# Binding beside a tyrosine on UlaG

A tyrosine flanked by two glutamates sits on an exposed strand of the target, the L-ascorbate metabolism protein UlaG (beta-lactamase superfamily) from a Chloroflexota bacterium.

Target sequence: MDIAWIGHAAFRLRGRDAAVVLDPCPSSTGFRLGRPQADIVTISNPAPEHAWAQGVGGEPAHLDAPGEYEIHNVLVTSVVTNRPAVARPAPDPDEPADGDEPDKPLTPPPTPTPPTATVIRNLGFVVTIDEVVVAHLGDLRSEPSPQAMEELSRADVLLIPVGGNGHLDAKTAVKVAGAIDARLVIPMLYKVGPETALLDPVDAFLSAMGAAAPETLDNHINVTSGGLGQHTVVQVLAPRGV

Starting 66-residue minibinder: MSREDIIVRIRDDNAAFIRHIIREVNREAKRNDGYVRIRIRIYPDEDDDDGDERIIRIEIEIEPDR

Structure prediction before any mutation:
Amino acid sequence: MDIAWIGHAAFRLRGRDAAVVLDPCPSSTGFRLGRPQADIVTISNPAPEHAWAQGVGGEPAHLDAPGEYEIHNVLVTSVVTNRPAVARPAPDPDEPADGDEPDKPLTPPPTPTPPTATVIRNLGFVVTIDEVVVAHLGDLRSEPSPQAMEELSRADVLLIPVGGNGHLDAKTAVKVAGAIDARLVIPMLYKVGPETALLDPVDAFLSAMGAAAPETLDNHINVTSGGLGQHTVVQVLAPRGV
Amino acid sequence: MSREDIIVRIRDDNAAFIRHIIREVNREAKRNDGYVRIRIRIYPDEDDDDGDERIIRIEIEIEPDR
């Protein structure tokens, strides 16, 4: 299986039978999605930065609800993780959108009596391709529940946010990565240069994991179930969508 | 929990049909805070002399108490 980092939280997984794009990102993130081809798109949450499914080619199925899916010999399990944030009504990512030029947000109510805070769902996606189990934590912002951890702990490969600034911070990310105990850990959602979001560099996460920054970076890695070692390896990738 | 089995013969591009089914299932699950279980299997239609028809079997369950 091939794992490519596009940028932000966007990844492409390619197996023998299918390709999956996770959390496709629009150019407003500072990264170019590049119209990757896929059979499946997974969307961890409705925030525009994670949900630009229209940028993916190949007529993919869009998975954005909690569940268990078997499509194209790909197994996908999505688990609810909660984001403690005030939600705005998010557009349904399956609704027709003026996707090339989205309208500016309409005027919010001018008199903000804050509504009771609603929790925006974030879905952790556990994707099995070619007997390799990949967990993508989306915009996880706190430790998952014990129920969510039961599924996430199946991961051979963990794609985890580490950039803080309201996203998962490096210290919490290390704790989550240790609890999941994947054989390969790939950080995402951190400062690399093109991003428009305020994010921390990966260095604090690497240091706390006992990993070294590599001198050169690929934008992808090939993984097989038999090729994974017995100890955790942190793999830093360059974003492809620069 | 109700479980549905759907069997369809289709001649052409099954990707658009699969995408449509997943969209409707996800939409229904989101409306009801449901949990989806779906399996889609595609078989050649062995009774089809032209070899261009496919049988799509879809097993769907949505749990309303997620």

All structures and binding effects here come from computation, not experiment.

The binder's second strand pairs with the target: V36, I38 and I40 make backbone hydrogen bonds to target P66, E68 and E70. Its first helix lies along target E59 to A65 and reaches the tyrosine, Y69. Below, residues are the binder's unless marked as the target's.

## The helix face and paired strand

Mutant 1. Helix residue R19 rests against target E59, P60 and A61. Is R19A a predicted gain, loss or neutral change for binding?

Result: Gain. Alanine only grazes those residues, so the contacts do not explain the benefit. This becomes the current lead.

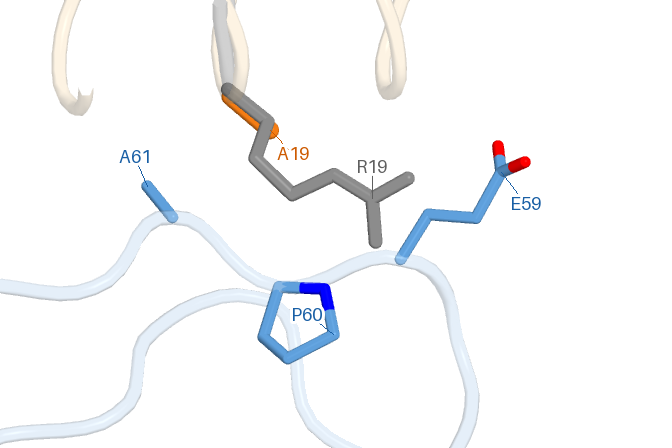
R19A beside target E59, P60 and A61, with the old side chain gray, the new one orange and target residues blue. Throughout, dashed lines are the polar contacts of just the one model drawn; the text counts only contacts that most of the models share.

Mutant 2. In the helix, A16 grazes target E59, while N26 hydrogen-bonds to target Y69 and the backbone of target D64 and A65. Strand residue I40 pairs with target E70. What is the predicted effect of A16P, N26Q and I40V?

Result: Positive. Q26 keeps those bonds, adds one to the target H62 backbone and newly packs against target L63 and Y69, probably through its longer reach. P16 settles against target E59, and V40 against target I71. Any could contribute, and all three carry forward.

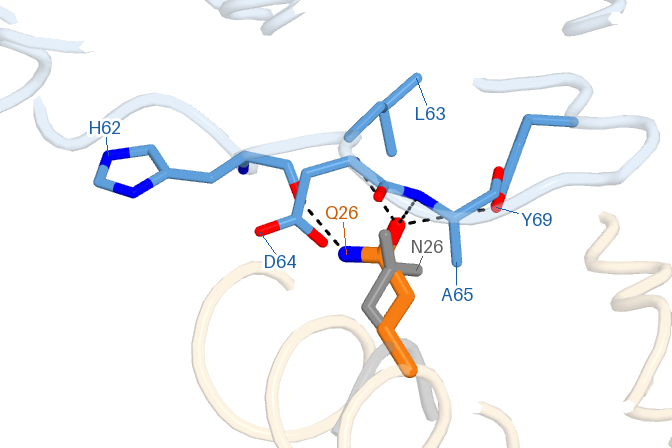
N26Q with target H62 to A65 and Y69.

Mutant 3. Besides Q26's network, helix residue K30 forms a salt bridge with target D64, and strand residue Y35 covers target P66 to E68. Do Q26E, K30L and Y35V leave predicted binding unchanged?

Result: No, it falls sharply, and no reliable bound structure emerges. Removing hydrogen-bond donors and a positive charge while adding an acid plausibly suits this acidic surface poorly.

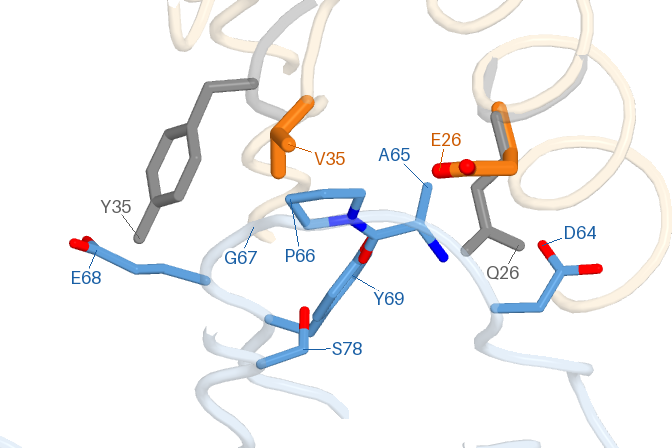
Q26E and Y35V, overlaid on the earlier pose, near target D64 to Y69.

## The rim and loops

Mutant 4. Helix residue R27 has no lasting target contact. Is R27E predicted to bind more strongly than the current lead?

Result: No, about equally. E27 lies near target D64, but any repulsion seems tolerable. The lead stays, as it does after any tie or loss.

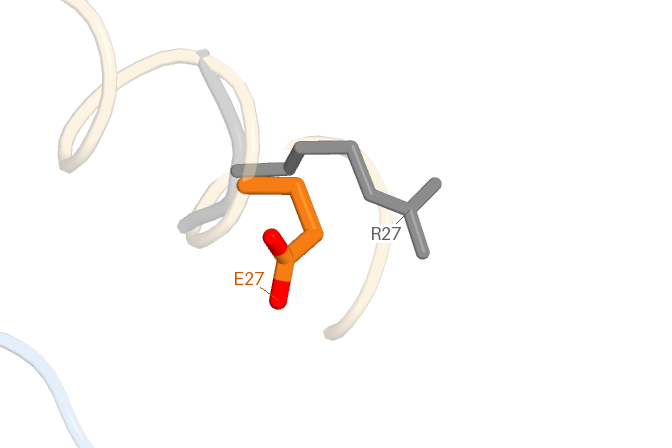
R27E, with no target residue close enough to draw.

Mutant 5. P16 rests on target E59, loop residue D33 grazes target R121, and strand residue I42 brushes target H72. Do P16I, D33S and I42H improve predicted affinity?

Result: No, it drops. I16 still meets target E59, but both light contacts disappear, as does R41's salt bridge to target E70. These small losses may add up.

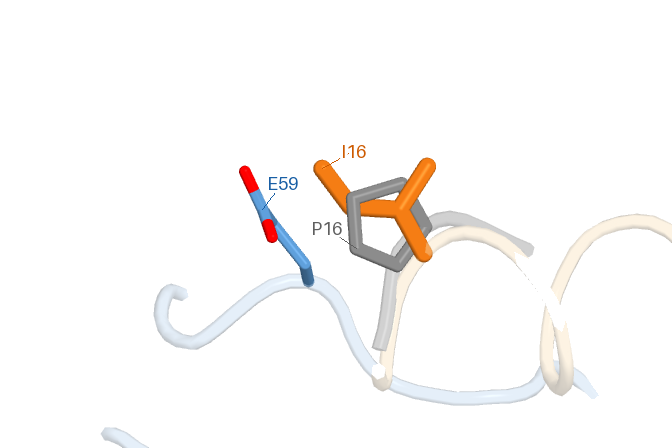
P16I beside target E59.

Mutant 6. Loop residue D49 makes no steady target contact. Is D49P a predicted gain, loss or neutral change?

Result: Neutral. Proline makes none either, and the loop apparently accommodates its rigidity.

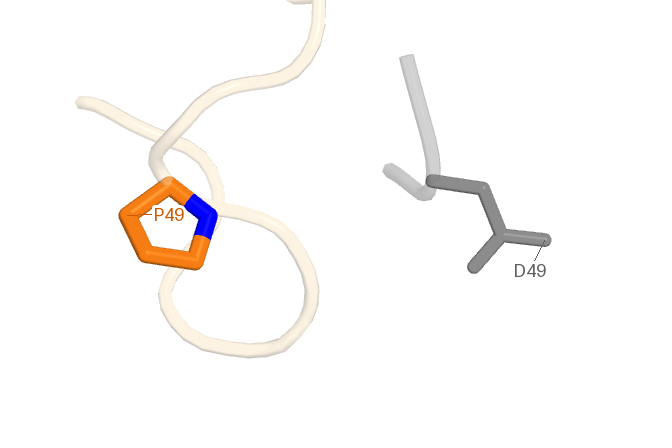
D49P, with the old binder overlaid on the new pose and no target residue close enough to draw.

## The nonpolar patch and its neighbours

Mutant 7. Helix residue I22 touches target A61 and I71. N14 (helix), E61 (third strand) and D65 (loop) have no lasting target contacts. What is the predicted effect of N14P, I22V, E61D and D65G?

Result: Positive, and all four join the current lead. V22 packs only against target A61, and the others remain uninvolved, so the contacts leave this gain unexplained.

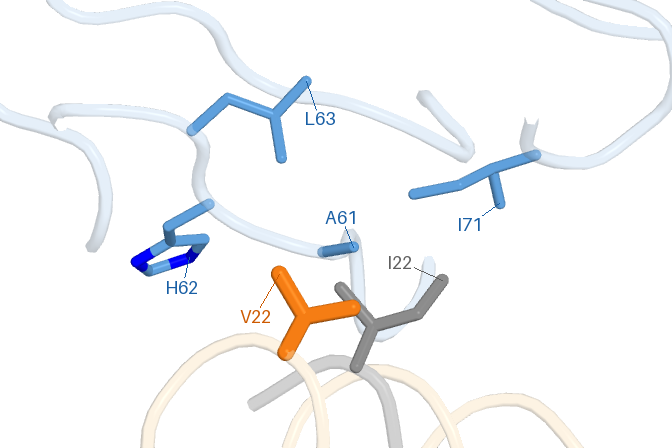
I22V with target A61, H62, L63 and I71.

Mutant 8. Helix residue I18 brushes target I71 and H72, V22 meets target A61, and I42 grazes target H72. Do I18W, V22L and I42V leave predicted binding unchanged?

Result: No, it falls steeply. W18 packs against target A61, I71 and H72, and L22 against target A61, L63, Y69 and I71, yet P16 and V42 lose their contacts. The added bulk may displace the helix.

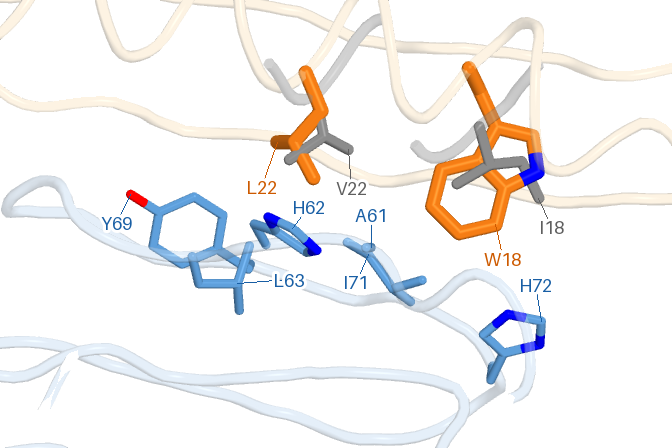
V22L and I18W among target A61, L63, Y69, I71 and H72.

Mutant 9. Helix residues R23 and R27 lack steady target contacts, while K30 and strand residue R39 form salt bridges with target D64 and E70, respectively. Do R23I, R27Y, K30Y and R39H give a stronger predicted binder?

Result: No, a far weaker one, with no dependable placement. Losing four positive charges probably reduces attraction to this acidic site.

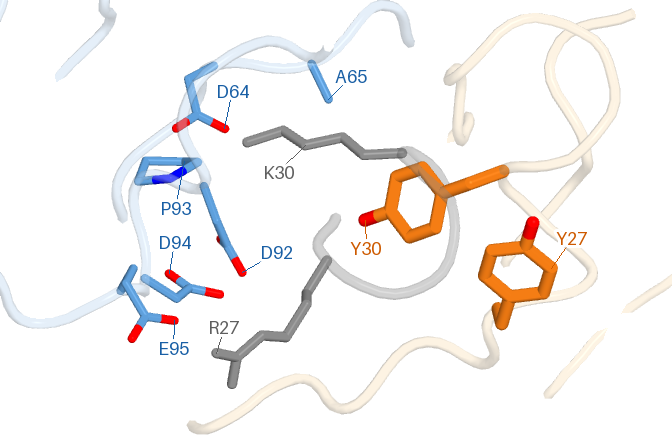
K30Y and R27Y, overlaid on the earlier pose, near target D64, A65 and D92 to E95.

Mutant 10. Helix residue A15 grazes target G58 and E59, Y35 hydrogen-bonds to target E68, and I38 leans on target Y69. Do A15I, Y35W and I38Y improve predicted affinity?

Result: No, it drops greatly. I15 touches only lightly, W35 loses the hydrogen bond, and Y38 adds contact with target I71. P16 leaves target E59, and Q26 loses its bond to target H62, suggesting that the larger side chains shift the helix.

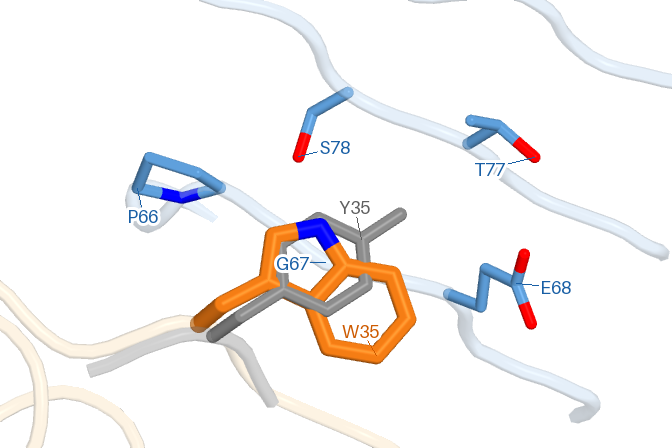
Y35W with target P66 to E68, T77 and S78.

Mutant 11. V22 meets target A61, K30 target D64 and A65, and Y35 target P66 to E68. Do V22D, K30F and Y35H make a predicted gain, loss or neutral change?

Result: A large loss, leaving the binding arrangement uncertain. An acid facing the nonpolar patch and the removal of K30's salt bridge are both plausible causes.

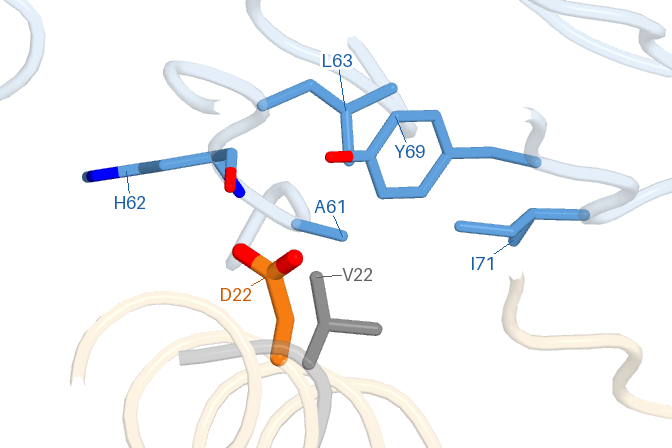
V22D, overlaid on the earlier pose, near target A61, L63, Y69 and I71.

Mutant 12. Along the helix, A15 grazes target G58 and E59, V22 meets target A61, R23 has no steady partner, and K30 pairs with target D64. What is the predicted effect of A15S, V22A, R23H and K30P?

Result: Strongly negative. S15 and A22 scarcely reach the target, and H23 and P30 make no lasting contact. Proline this late in the helix may also distort it.

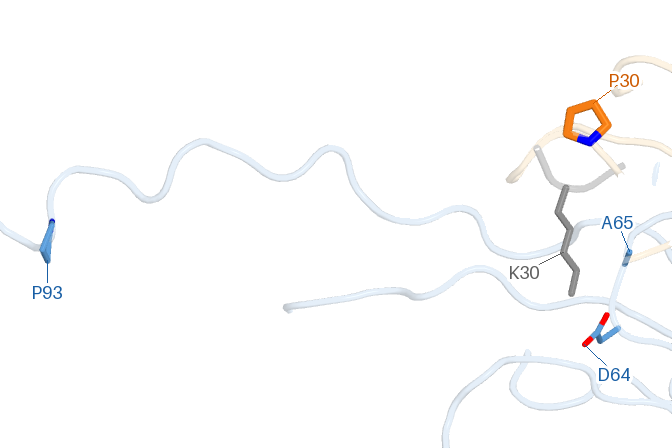
K30P with target D64, A65 and P93.

## The strand's side chains and acidic flanks

Mutant 13. R23 has no steady partner, V36 pairs with the target backbone and touches target Y69, and R39 bridges to target E70. Do R23P, V36W and R39Y leave predicted binding unchanged?

Result: No, it plunges, and the binder cannot be placed reliably. Proline may break the helix, or tryptophan may crowd the paired strands.

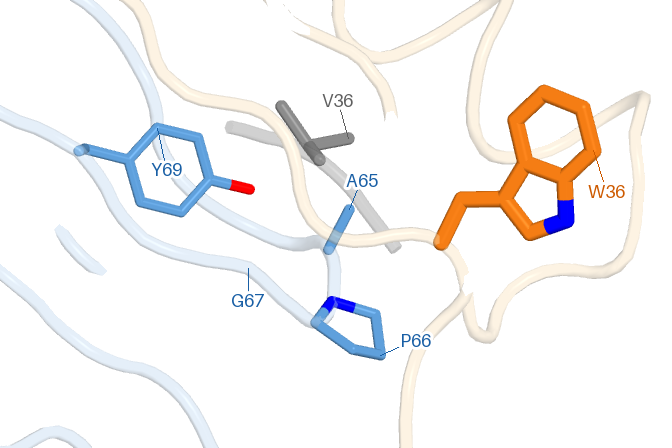
V36W, overlaid on the earlier pose, near target A65 to G67 and Y69.

Mutant 14. P16 touches target E59, R23 is uninvolved, Y35 bonds to target E68, and V40 contacts target I71. Are P16E, R23H, Y35R and V40T predicted to strengthen binding?

Result: No, it is equivalent. R35 keeps tyrosine's packing and forms a salt bridge with target E68. T40 trades its packing for another bond to the target E70 backbone, A19 settles against target A61, and H23 stays uninvolved. The new contacts may offset placing E16 near like-charged target E59.

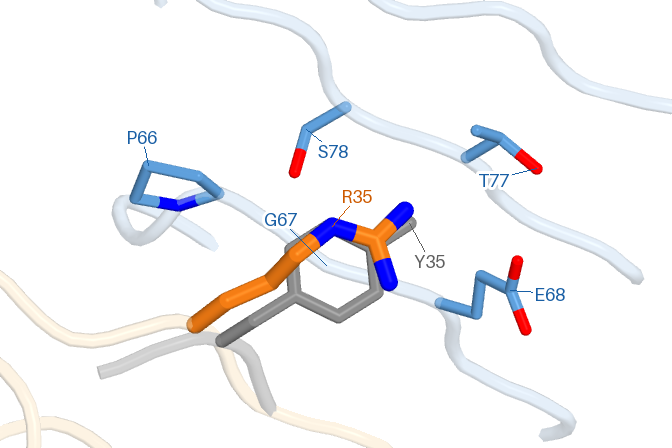
Y35R with target P66 to E68, T77 and S78.

Mutant 15. P16 rests on target E59, while R27, N32 (helix) and R41 (strand) lack steady target contacts in the current lead. Do P16E, R27E, N32Y and R41E improve predicted affinity?

Result: No, it holds steady. E16 and E27 approach target E59 and D64, while Y32 and E41 find no partner. Water may screen like charges at the rim.

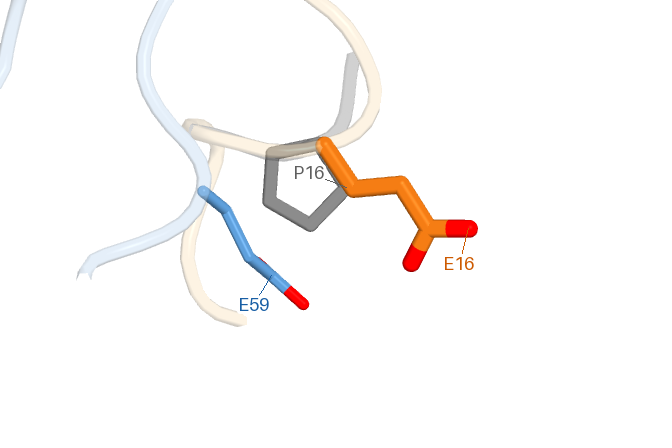
P16E beside target E59.

Mutant 16. R23 is uninvolved, while K30 and R39 bridge to target D64 and E70. Do R23H, K30N and R39Y make a predicted gain, loss or neutral change?

Result: Neutral. N30 hydrogen-bonds to target D64 and R121, Y39 bonds to target E68 and lies against target E70, and H23 stays uninvolved. These bonds may compensate for the lost salt bridges and for Q26 releasing target H62.

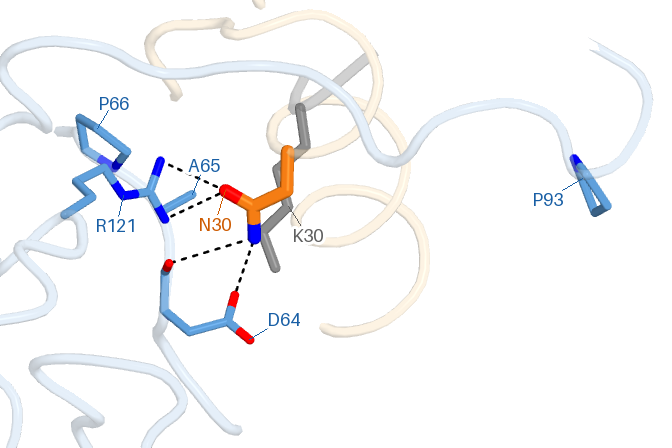
K30N with target D64 to P66, P93 and R121.

## The whole interface

The best design is mutant 7, predicted to bind far better than the start. It carries N14P, A16P, R19A, I22V, N26Q, I40V, E61D and D65G.

Final sequence: MSREDIIVRIRDDPAPFIAHIVREVQREAKRNDGYVRIRVRIYPDEDDDDGDERIIRIEIDIEPGR

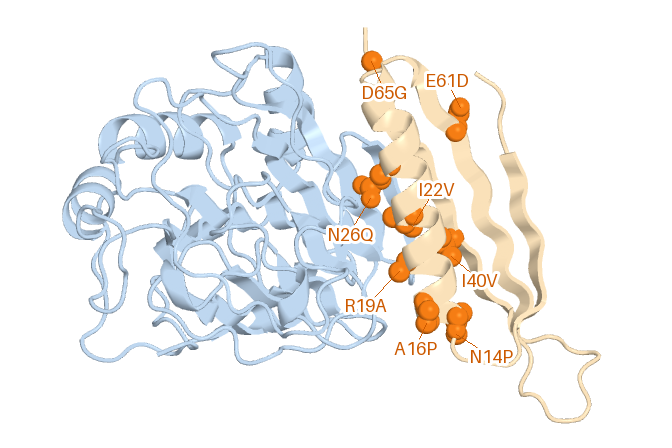
The final complex, with the target pale blue, the binder pale orange and side chains that differ from the start as orange spheres.

The predictions favor a strand paired with target P66 to E70, with compact nonpolar side chains at 36, 38 and 40 against target Y69 and I71. Between them, Y35, R37 and R39 engage target E68 and E70, and either tyrosine or arginine appears acceptable at 35 and 39.

On the helix, they favor alanine over arginine at 19, the only gain traced to a single mutation. Grouped mutations suggest valine at 22, glutamine at 26 to bond with the target backbone and target Y69, and lysine or asparagine at 30 to engage target D64. The rim, including 16 and 27, tolerates acids.

Features to avoid, each seen only alongside other mutations, are extra bulk at 18, 36 or 38, acids at 22 or 26, nonpolar or aromatic residues at 30, and proline at 23 or 30.